User: The target is a DUF4440 domain-containing protein: MKRFAILFTVILAFTSTVQAQTTEDSVKITINQLFEGMKNADTVLLKSAFTDDPILQTVATNKKKQVYIKSDKFKDFVKFIGDQKVGEADERVEFETIRIDGPLAMVWAPYQFYYKGKFHHCGVNSFQLVRIDNNWKIQYLIDTRQKDCNK
The starting binder is a nanobody: DVQLVESGGGLVQPGGSLRLSCAASGFTFSNYEMGWFRQAPGKEREFIGAIMPSGDNTFYAVSEKGRFTISRDNSKNTLYLQMNSLRPEDTAVYYCAAVTPLGAVGDDYDYWGQGTLVTVSS

Folding the sequences together gives this model.
Amino acid sequence: MKRFAILFTVILAFTSTVQAQTTEDSVKITINQLFEGMKNADTVLLKSAFTDDPILQTVATNKKKQVYIKSDKFKDFVKFIGDQKVGEADERVEFETIRIDGPLAMVWAPYQFYYKGKFHHCGVNSFQLVRIDNNWKIQYLIDTRQKDCNK
Amino acid sequence: DVQLVESGGGLVQPGGSLRLSCAASGFTFSNYEMGWFRQAPGKEREFIGAIMPSGDNTFYAVSEKGRFTISRDNSKNTLYLQMNSLRPEDTAVYYCAAVTPLGAVGDDYDYWGQGTLVTVSS
């Protein structure tokens, strides 16, 4: 009786831990496909990370401290990346927070952007992903941008 | 060498209209977000508006909405600012600027023109 209950509890704990880590890893794979697509100027890989009609936005602040939102067309982003040389668009992230509820994921990812080998800017990426046909896809990406993150 | 050259400035009467141009060279114009700025005497440089690489989206400072129109012709590597119903307060040096979509940080554009003077006076 007690020996079977202990074994059952250990199996459930291990399977639950593996399941949660695997699910988070699958979300990270999609986001890493975005950044590998950017770094390699690979528009096929880049587009594979997104839904068909994603929302891309930046929260911008002017010198008068007024906040506004810039919306980018996905096609313009894809064209820009496709026109770069390999290694020119290099975004480096940390996965700070991942939250998953069934087919919905959010990711909070501080980043540094290097352009043509030089630090350009930094900020935070806020991702919303949806699992479609067992694949995570980015539906919404909004970011902040600043020049002075680590000094 | 990247160059941005504004033209079309001059003296105009209040209520008049003026069209500014910005000729671009030394980069792939159709890949860049373009912006218009102005600086009145004794004031800080002020954002007027921006236009995305394809020309499909424009953004205007709230104070300038309705009188000014930003457009671009990617086949001519040229940015435009149409200014209508001009007022003496619009007197300033007008600048065009360029930044990649991935590099725009607030009002901090990568490339700037030398400016063109607009004077609104009777």
With residues numbered sequentially along each chain, not by an antibody scheme, how does it sit?

Expert: Its CDR3 loop lies against target Phe77, Phe80 and Phe113, with backbone hydrogen bonds to target His121 and Arg145. CDR1 and CDR2 meet a charged stretch running from target Lys70 to Asp83. Every structure and outcome here comes from computation, and none from a laboratory measurement. The starting design is the reference until a better candidate replaces it.

User: Binder Ser54 hydrogen-bonds to target Asp76, and binder Pro101 rests on target Phe80. Would swapping the reference for the Ser54Asp, Pro101Ile candidate improve it?

Expert: No, the prediction is a lateral change, so neither mutation is kept. Ile101 reaches target Asp76, Phe77 and Phe80. Asp54 forms a salt bridge with target Lys73 but sits near the like charge of target Asp76, so gains and costs may cancel.

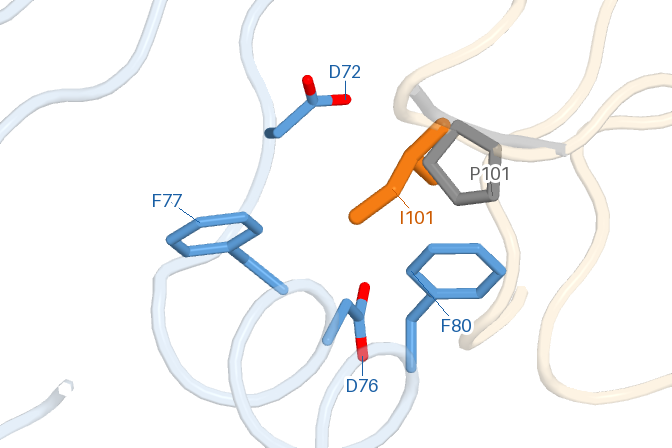
Pro101Ile beside target Asp76, Phe77 and Phe80, with the old side chain gray, the new one orange and target residues blue. Here and below, any dashes link polar atoms that lie close in one sampled model; the text goes by what most predictions agree on, which may be fewer bonds.

User: Binder Asp107 touches target Asn62, while binder Tyr109 only grazes target Lys70. Do Asp107Ser and Tyr109Trp make a better or a worse binder?

Expert: A far worse binder, by prediction. The candidate cannot be placed reliably on the target, so no contacts explain the drop, and neither mutation can be singled out.

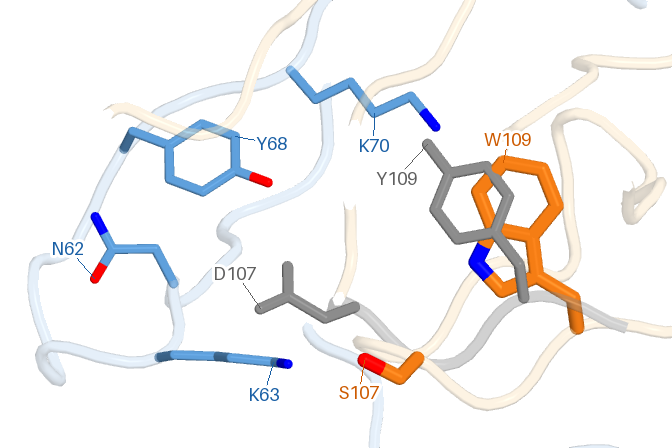
Asp107Ser and Tyr109Trp with target Asn62, Lys63, Tyr68 and Lys70.

User: Binder Ala104 bonds through its backbone to target Arg145, and binder Val105 nestles among target His121, Arg145, Gln146 and Lys147. Is Ala104Tyr with Val105Ser favourable?

Expert: No, it is predicted to be unfavourable. Tyr104 takes over three of the valine's partners but loses the backbone bond, while Ser105 touches target Ala60. The ring may be a poor substitute for the valine's fit, though either mutation could be responsible.

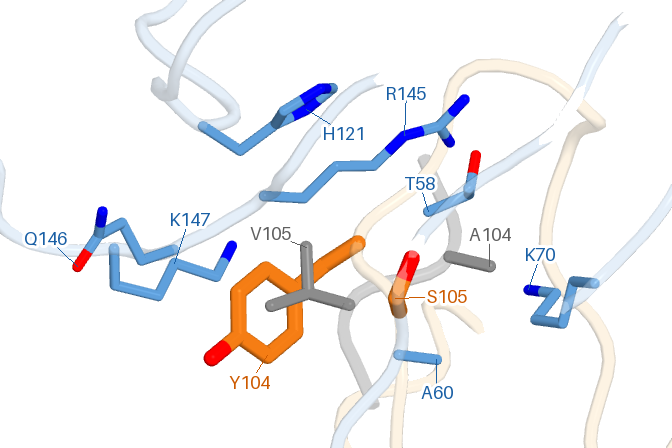
Ala104Tyr and Val105Ser with target Ala60, His121, Arg145 and Lys147.

User: Binder Asn31 hydrogen-bonds to target Lys79 and Asp83, and binder Glu33 forms a salt bridge with target Lys70. After Asn31Gln and Glu33Gln, how well does it bind?

Expert: It is expected to bind far less well than before. No dependable arrangement of the complex emerges. Removing the charge that pairs with target Lys70 is a plausible cause, but lengthening residue 31 could also matter.

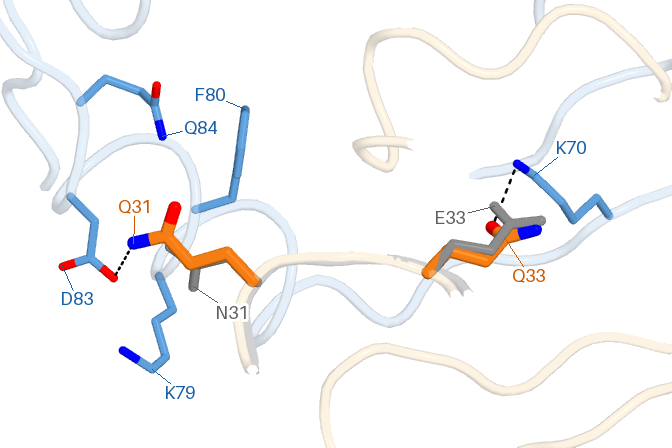
Asn31Gln and Glu33Gln with target Lys70, Lys79 and Asp83.

User: Binder Asn31 has those same bonds, and binder Gly103 just brushes target His120, His121 and Arg145. Would Asn31Glu with Gly103Leu improve on the reference?

Expert: Yes, a predicted improvement, and this candidate becomes the reference. Leu103 lies against target Tyr115 and His120, plausibly covering ring surfaces that glycine leaves bare. Glu31 pairs with target Lys79 but approaches the negative target Asp83. This comparison alone cannot divide the credit.

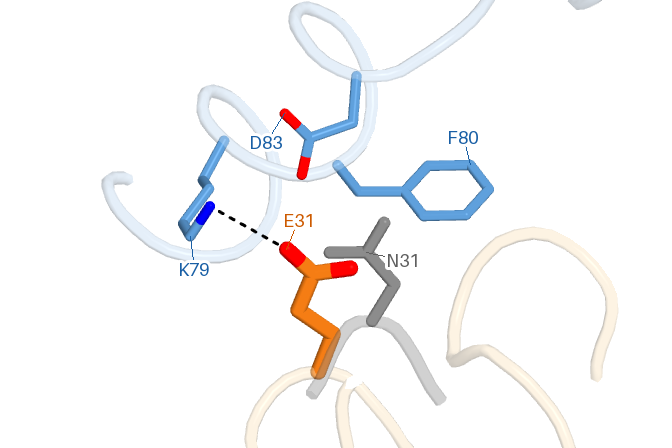
Asn31Glu with target Lys79, Phe80 and Asp83.

User: Binder Ala104 still has its backbone bond to target Arg145. Does Ala104Trp make the binder better or worse?

Expert: Worse, as modelled. Trp104 keeps that bond and reaches target Thr58, Ala60 and Lys70, but the nanobody shifts, and its Glu31 loses the salt bridge to target Lys79. Taken with the earlier tyrosine, this suggests that a large ring here disturbs the fit.

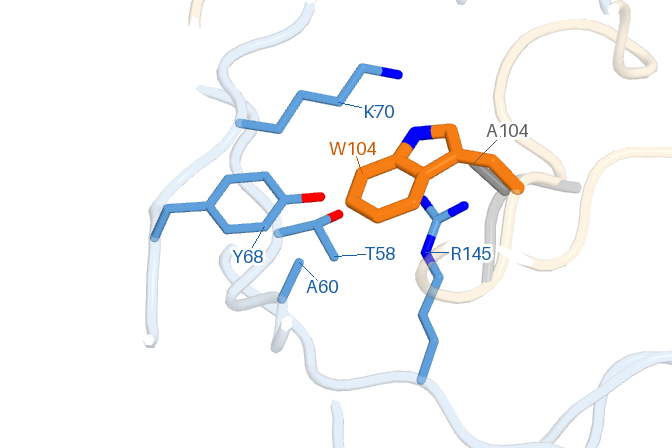
Ala104Trp with target Thr58, Ala60, Lys70 and Arg145.

User: Binder Pro101 makes a backbone hydrogen bond to target Arg145. Is Pro101Tyr a favourable change?

Expert: Yes, it is computed to be favourable, and it joins the reference. Tyr101 contacts target Asp76, Phe77 and Phe80 and hydrogen-bonds to target Asp72. Binder Pro53 and Ser54 gain contacts with target Asp76, although binder Glu31 loses its salt bridge. Tyrosine probably suits this spot by offering a ring to the phenylalanines and a hydroxyl to the acid, both of which the earlier isoleucine lacks.

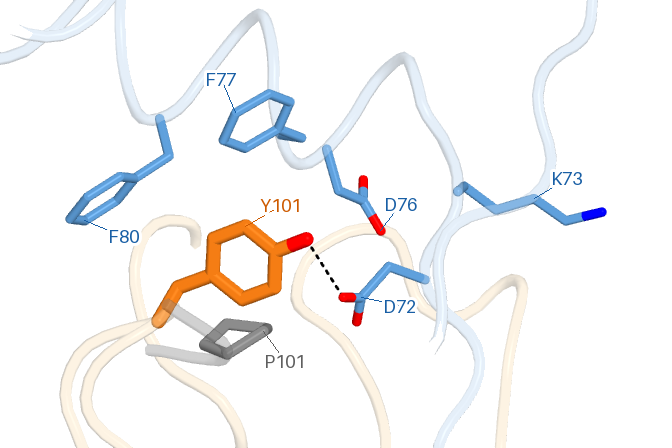
Pro101Tyr with target Asp72, Asp76, Phe77 and Phe80.

User: Binder Leu102 leans on target Phe77 and Phe80, with a backbone bond to target Arg145. How well does the Leu102Gln candidate bind?

Expert: Probably less well than the reference, the prediction says. Gln102 keeps those contacts and adds hydrogen bonds to target Asp72 and Arg145. These apparently fail to repay the cost of taking a polar amide out of water and setting it against hydrophobic rings.

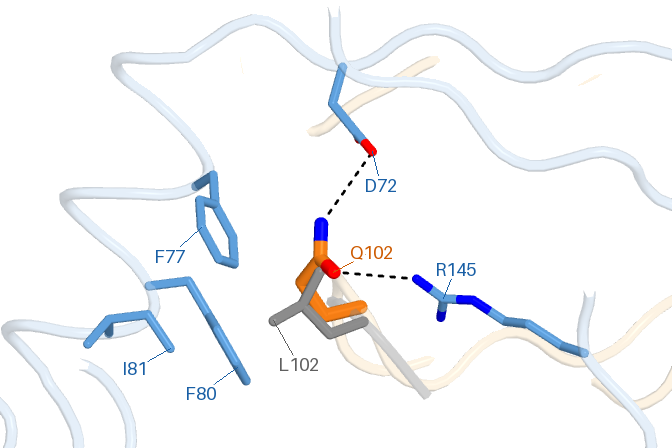
Leu102Gln with target Asp72, Phe77, Phe80 and Arg145.

User: Binder Asp56 touches target Lys73 and forms a salt bridge with target Lys75. Would switching to Asp56Glu be an improvement?

Expert: No, it is modelled as a lateral move, and the reference stays. Glu56 keeps both partners and the salt bridge, suggesting that these flexible lysines accommodate either length of acid.

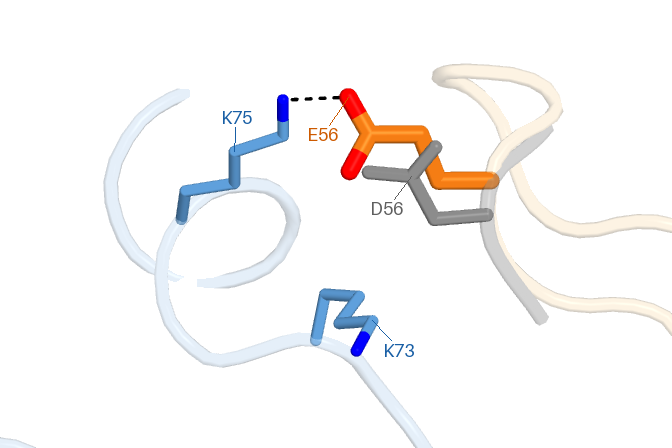
Asp56Glu with target Lys73 and Lys75.

User: Binder Glu33 pairs with target Lys70. Does Glu33Lys give a better or a worse binder?

Expert: A much worse one is predicted. There is no trustworthy placement from which to read contacts, but the mutation likely turns attraction to target Lys70 into repulsion. Both candidates lacking this acid fare very poorly.

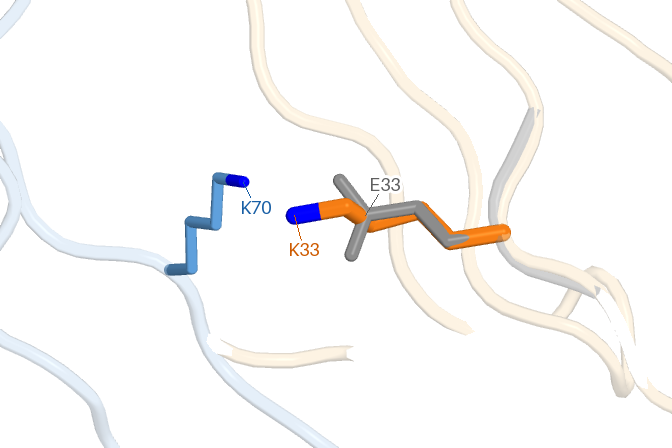
Glu33Lys, laid onto the reference's pose, with target Lys70.

User: Binder Leu103 now sits against target Phe113, Tyr115 and His120. Is Leu103Ser favourable for binding?

Expert: No, it is strongly unfavourable in the prediction. Of those partners, Ser103 retains only target His120. A small polar side chain presumably leaves the aromatic patch uncovered, which points to the leucine as a major anchor.

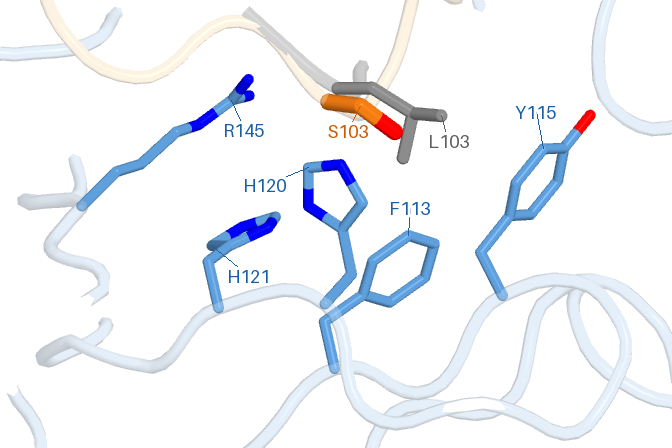
Leu103Ser with target Phe113, Tyr115 and His120.

User: Binder Pro53 touches target Asp76. After Pro53Tyr, how well does the nanobody bind?

Expert: Less well than before, by prediction. Tyr53 contacts target Asp76 and Phe80 and hydrogen-bonds to their backbones, but binder Ser54 and Gly106 lose backbone bonds to target Asp76 and Tyr68, respectively. Proline's compact, rigid ring may help to position CDR2.

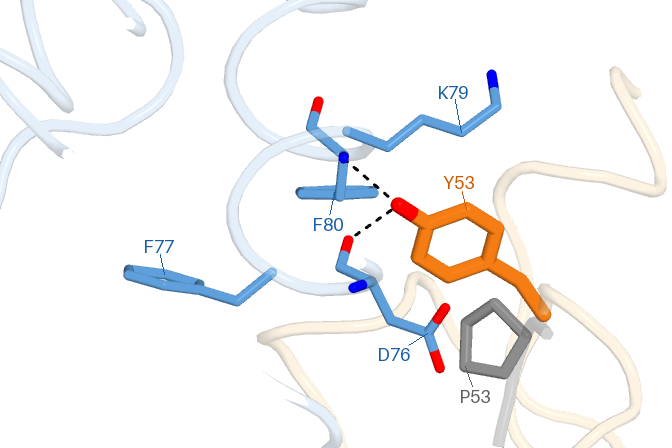
Pro53Tyr with target Asp76, Phe77, Lys79 and Phe80.

User: Binder Val105 contacts target His121, Arg145, Gln146 and Lys147. Binder Asp107 touches target Asn62 and now forms a salt bridge with target Lys63. Would Val105Thr with Asp107Ile improve the reference?

Expert: No, a predicted setback. Thr105 loses target Gln146. Ile107 gains contact with target Tyr68 and a backbone bond to target Thr61, but gives up the salt bridge. Either the lost charge or the added polarity at 105 could account for it.

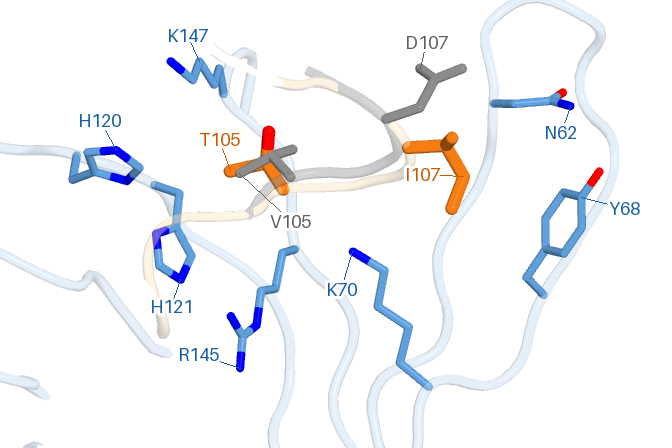
Val105Thr and Asp107Ile with target Asn62, Tyr68, His121, Arg145 and Lys147.

User: What about changing only binder Asp107, beside target Asn62 and Lys63? Is the Asp107Tyr candidate a better or a worse binder?

Expert: It is computed to be a worse binder. Tyr107 lies along target Thr61, Asn62 and Tyr68, but the salt bridge goes, as do backbone bonds from binder Gly106 to target Tyr68 and Lys70. A small acid seems to suit this lysine-rich area, consistent with the serine and isoleucine candidates.

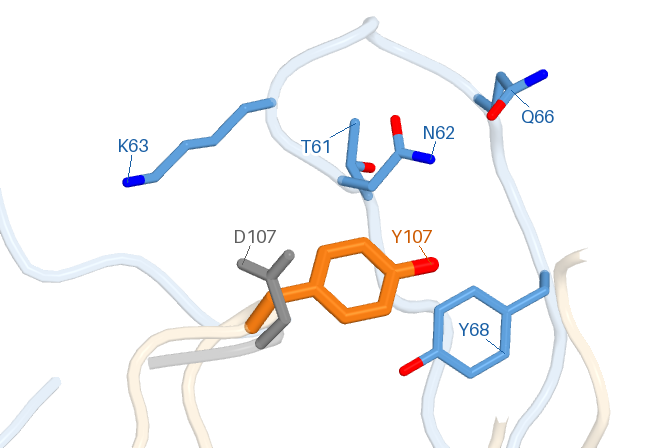
Asp107Tyr with target Thr61, Asn62, Lys63 and Tyr68.

User: Binder Phe59 rests on target Tyr68, and binder Leu103 on target Phe113, Tyr115 and His120. Are Phe59Ile and Leu103Ile favourable together?

Expert: No, the prediction is very unfavourable. Ile59 touches target Lys70 instead, Ile103 keeps all three partners, and binder Tyr101 loses target Phe77. The contacts do not readily explain so large a drop. The missing ring at 59 or the different branching at 103 might contribute.

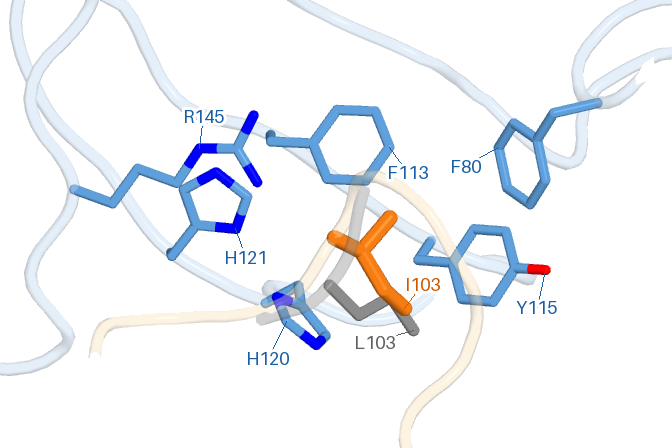
Leu103Ile with target Phe113, Tyr115 and His120.

User: Binder Glu31 touches target Phe80 and lies near the like charge of target Asp83. After Glu31Asn, how well does it bind?

Expert: It is expected to bind better than before, and this candidate becomes the reference. The restored Asn31 hydrogen-bonds to target Lys79 and Asp83, and binder Ser30 regains its bond to that lysine. A neutral amide can serve both charges, probably relieving repulsion. This suggests that Gly103Leu drives the earlier paired gain, though that comparison lacks Tyr101.

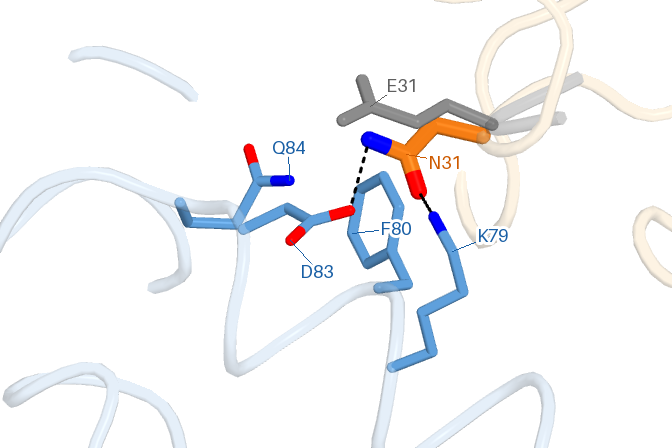
Glu31Asn with target Lys79, Phe80 and Asp83.

User: Binder Asn57 hydrogen-bonds to the backbone of target Ser71 and touches target Lys73. Would adopting Asn57Asp improve the design?

Expert: No, it is a sideways step in the prediction and is not kept. Asp57 gains a salt bridge with target Lys73 but loses the hydrogen bond, perhaps an even trade.

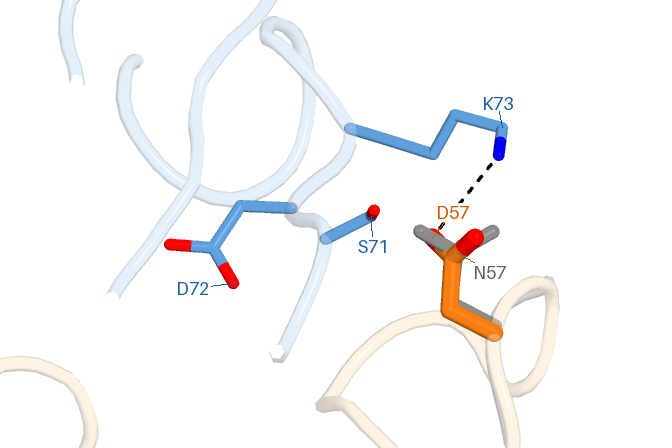
Asn57Asp with target Ser71, Asp72 and Lys73.

User: With binder Asn57 still against target Ser71 and Lys73, does Asn57Tyr make a better or a worse binder?

Expert: Neither; predicted binding stays comparable, and the reference is unchanged. Tyr57 spreads over target Ser71, Asp72 and Lys73 without the hydrogen bond. This position appears to tolerate quite different side chains.

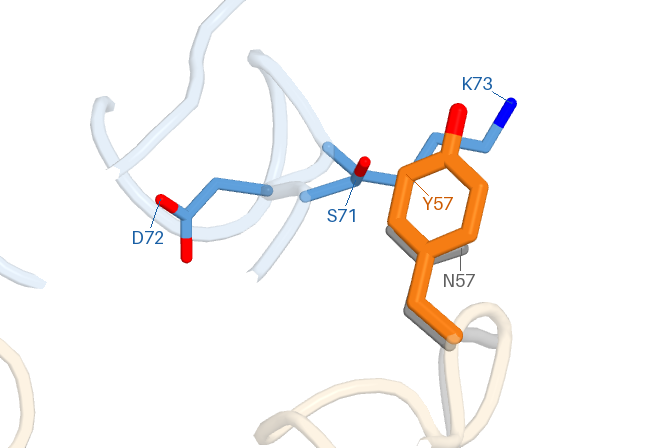
Asn57Tyr with target Ser71, Asp72 and Lys73.

User: Which design is best overall?

Expert: The one carrying Pro101Tyr and Gly103Leu, with position 31 back to asparagine. It is predicted to be far better than the start, and its interface is modelled with confidence.
Its sequence is: DVQLVESGGGLVQPGGSLRLSCAASGFTFSNYEMGWFRQAPGKEREFIGAIMPSGDNTFYAVSEKGRFTISRDNSKNTLYLQMNSLRPEDTAVYYCAAVTYLLAVGDDYDYWGQGTLVTVSS

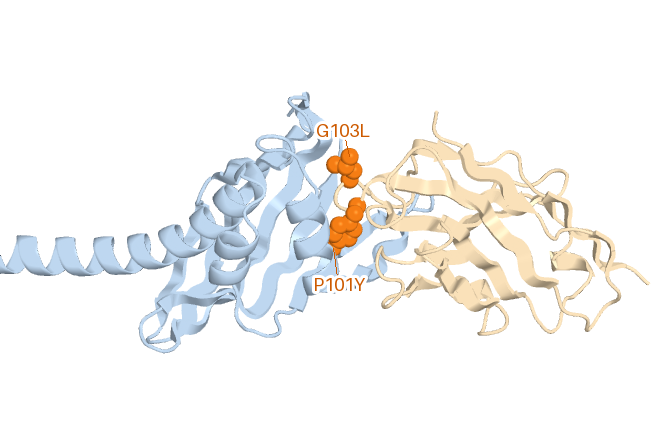
The whole final complex, with the target pale blue, the binder pale orange and the side chains from Pro101Tyr and Gly103Leu as orange spheres.

User: What does this target want from a binder?

Expert: The predictions favour a CDR3 that covers the target's aromatic surface. That means tyrosine at 101, bridging target Phe77 and Phe80 to target Asp72, leucine at 102 on the same rings, and leucine at 103 against target Phe113, Tyr115 and His120. A small Ala104 is preferred, and possibly Val105, which is only changed in paired mutations.

Around that core, they favour binder acids at 33 and 107, facing target Lys70 and Lys63, a neutral Asn31 between target Lys79 and Asp83, and proline at binder position 53. Binder position 56 accepts either acid, and 57 accepts asparagine, aspartate or tyrosine.

In the binder, they argue against polar replacements at 102 or 103, large rings at 53, 104 or 107, and charges at 31 or 33 that face their own kind. Added contacts alone are a poor guide, since several candidates gain them and are still predicted to bind less well.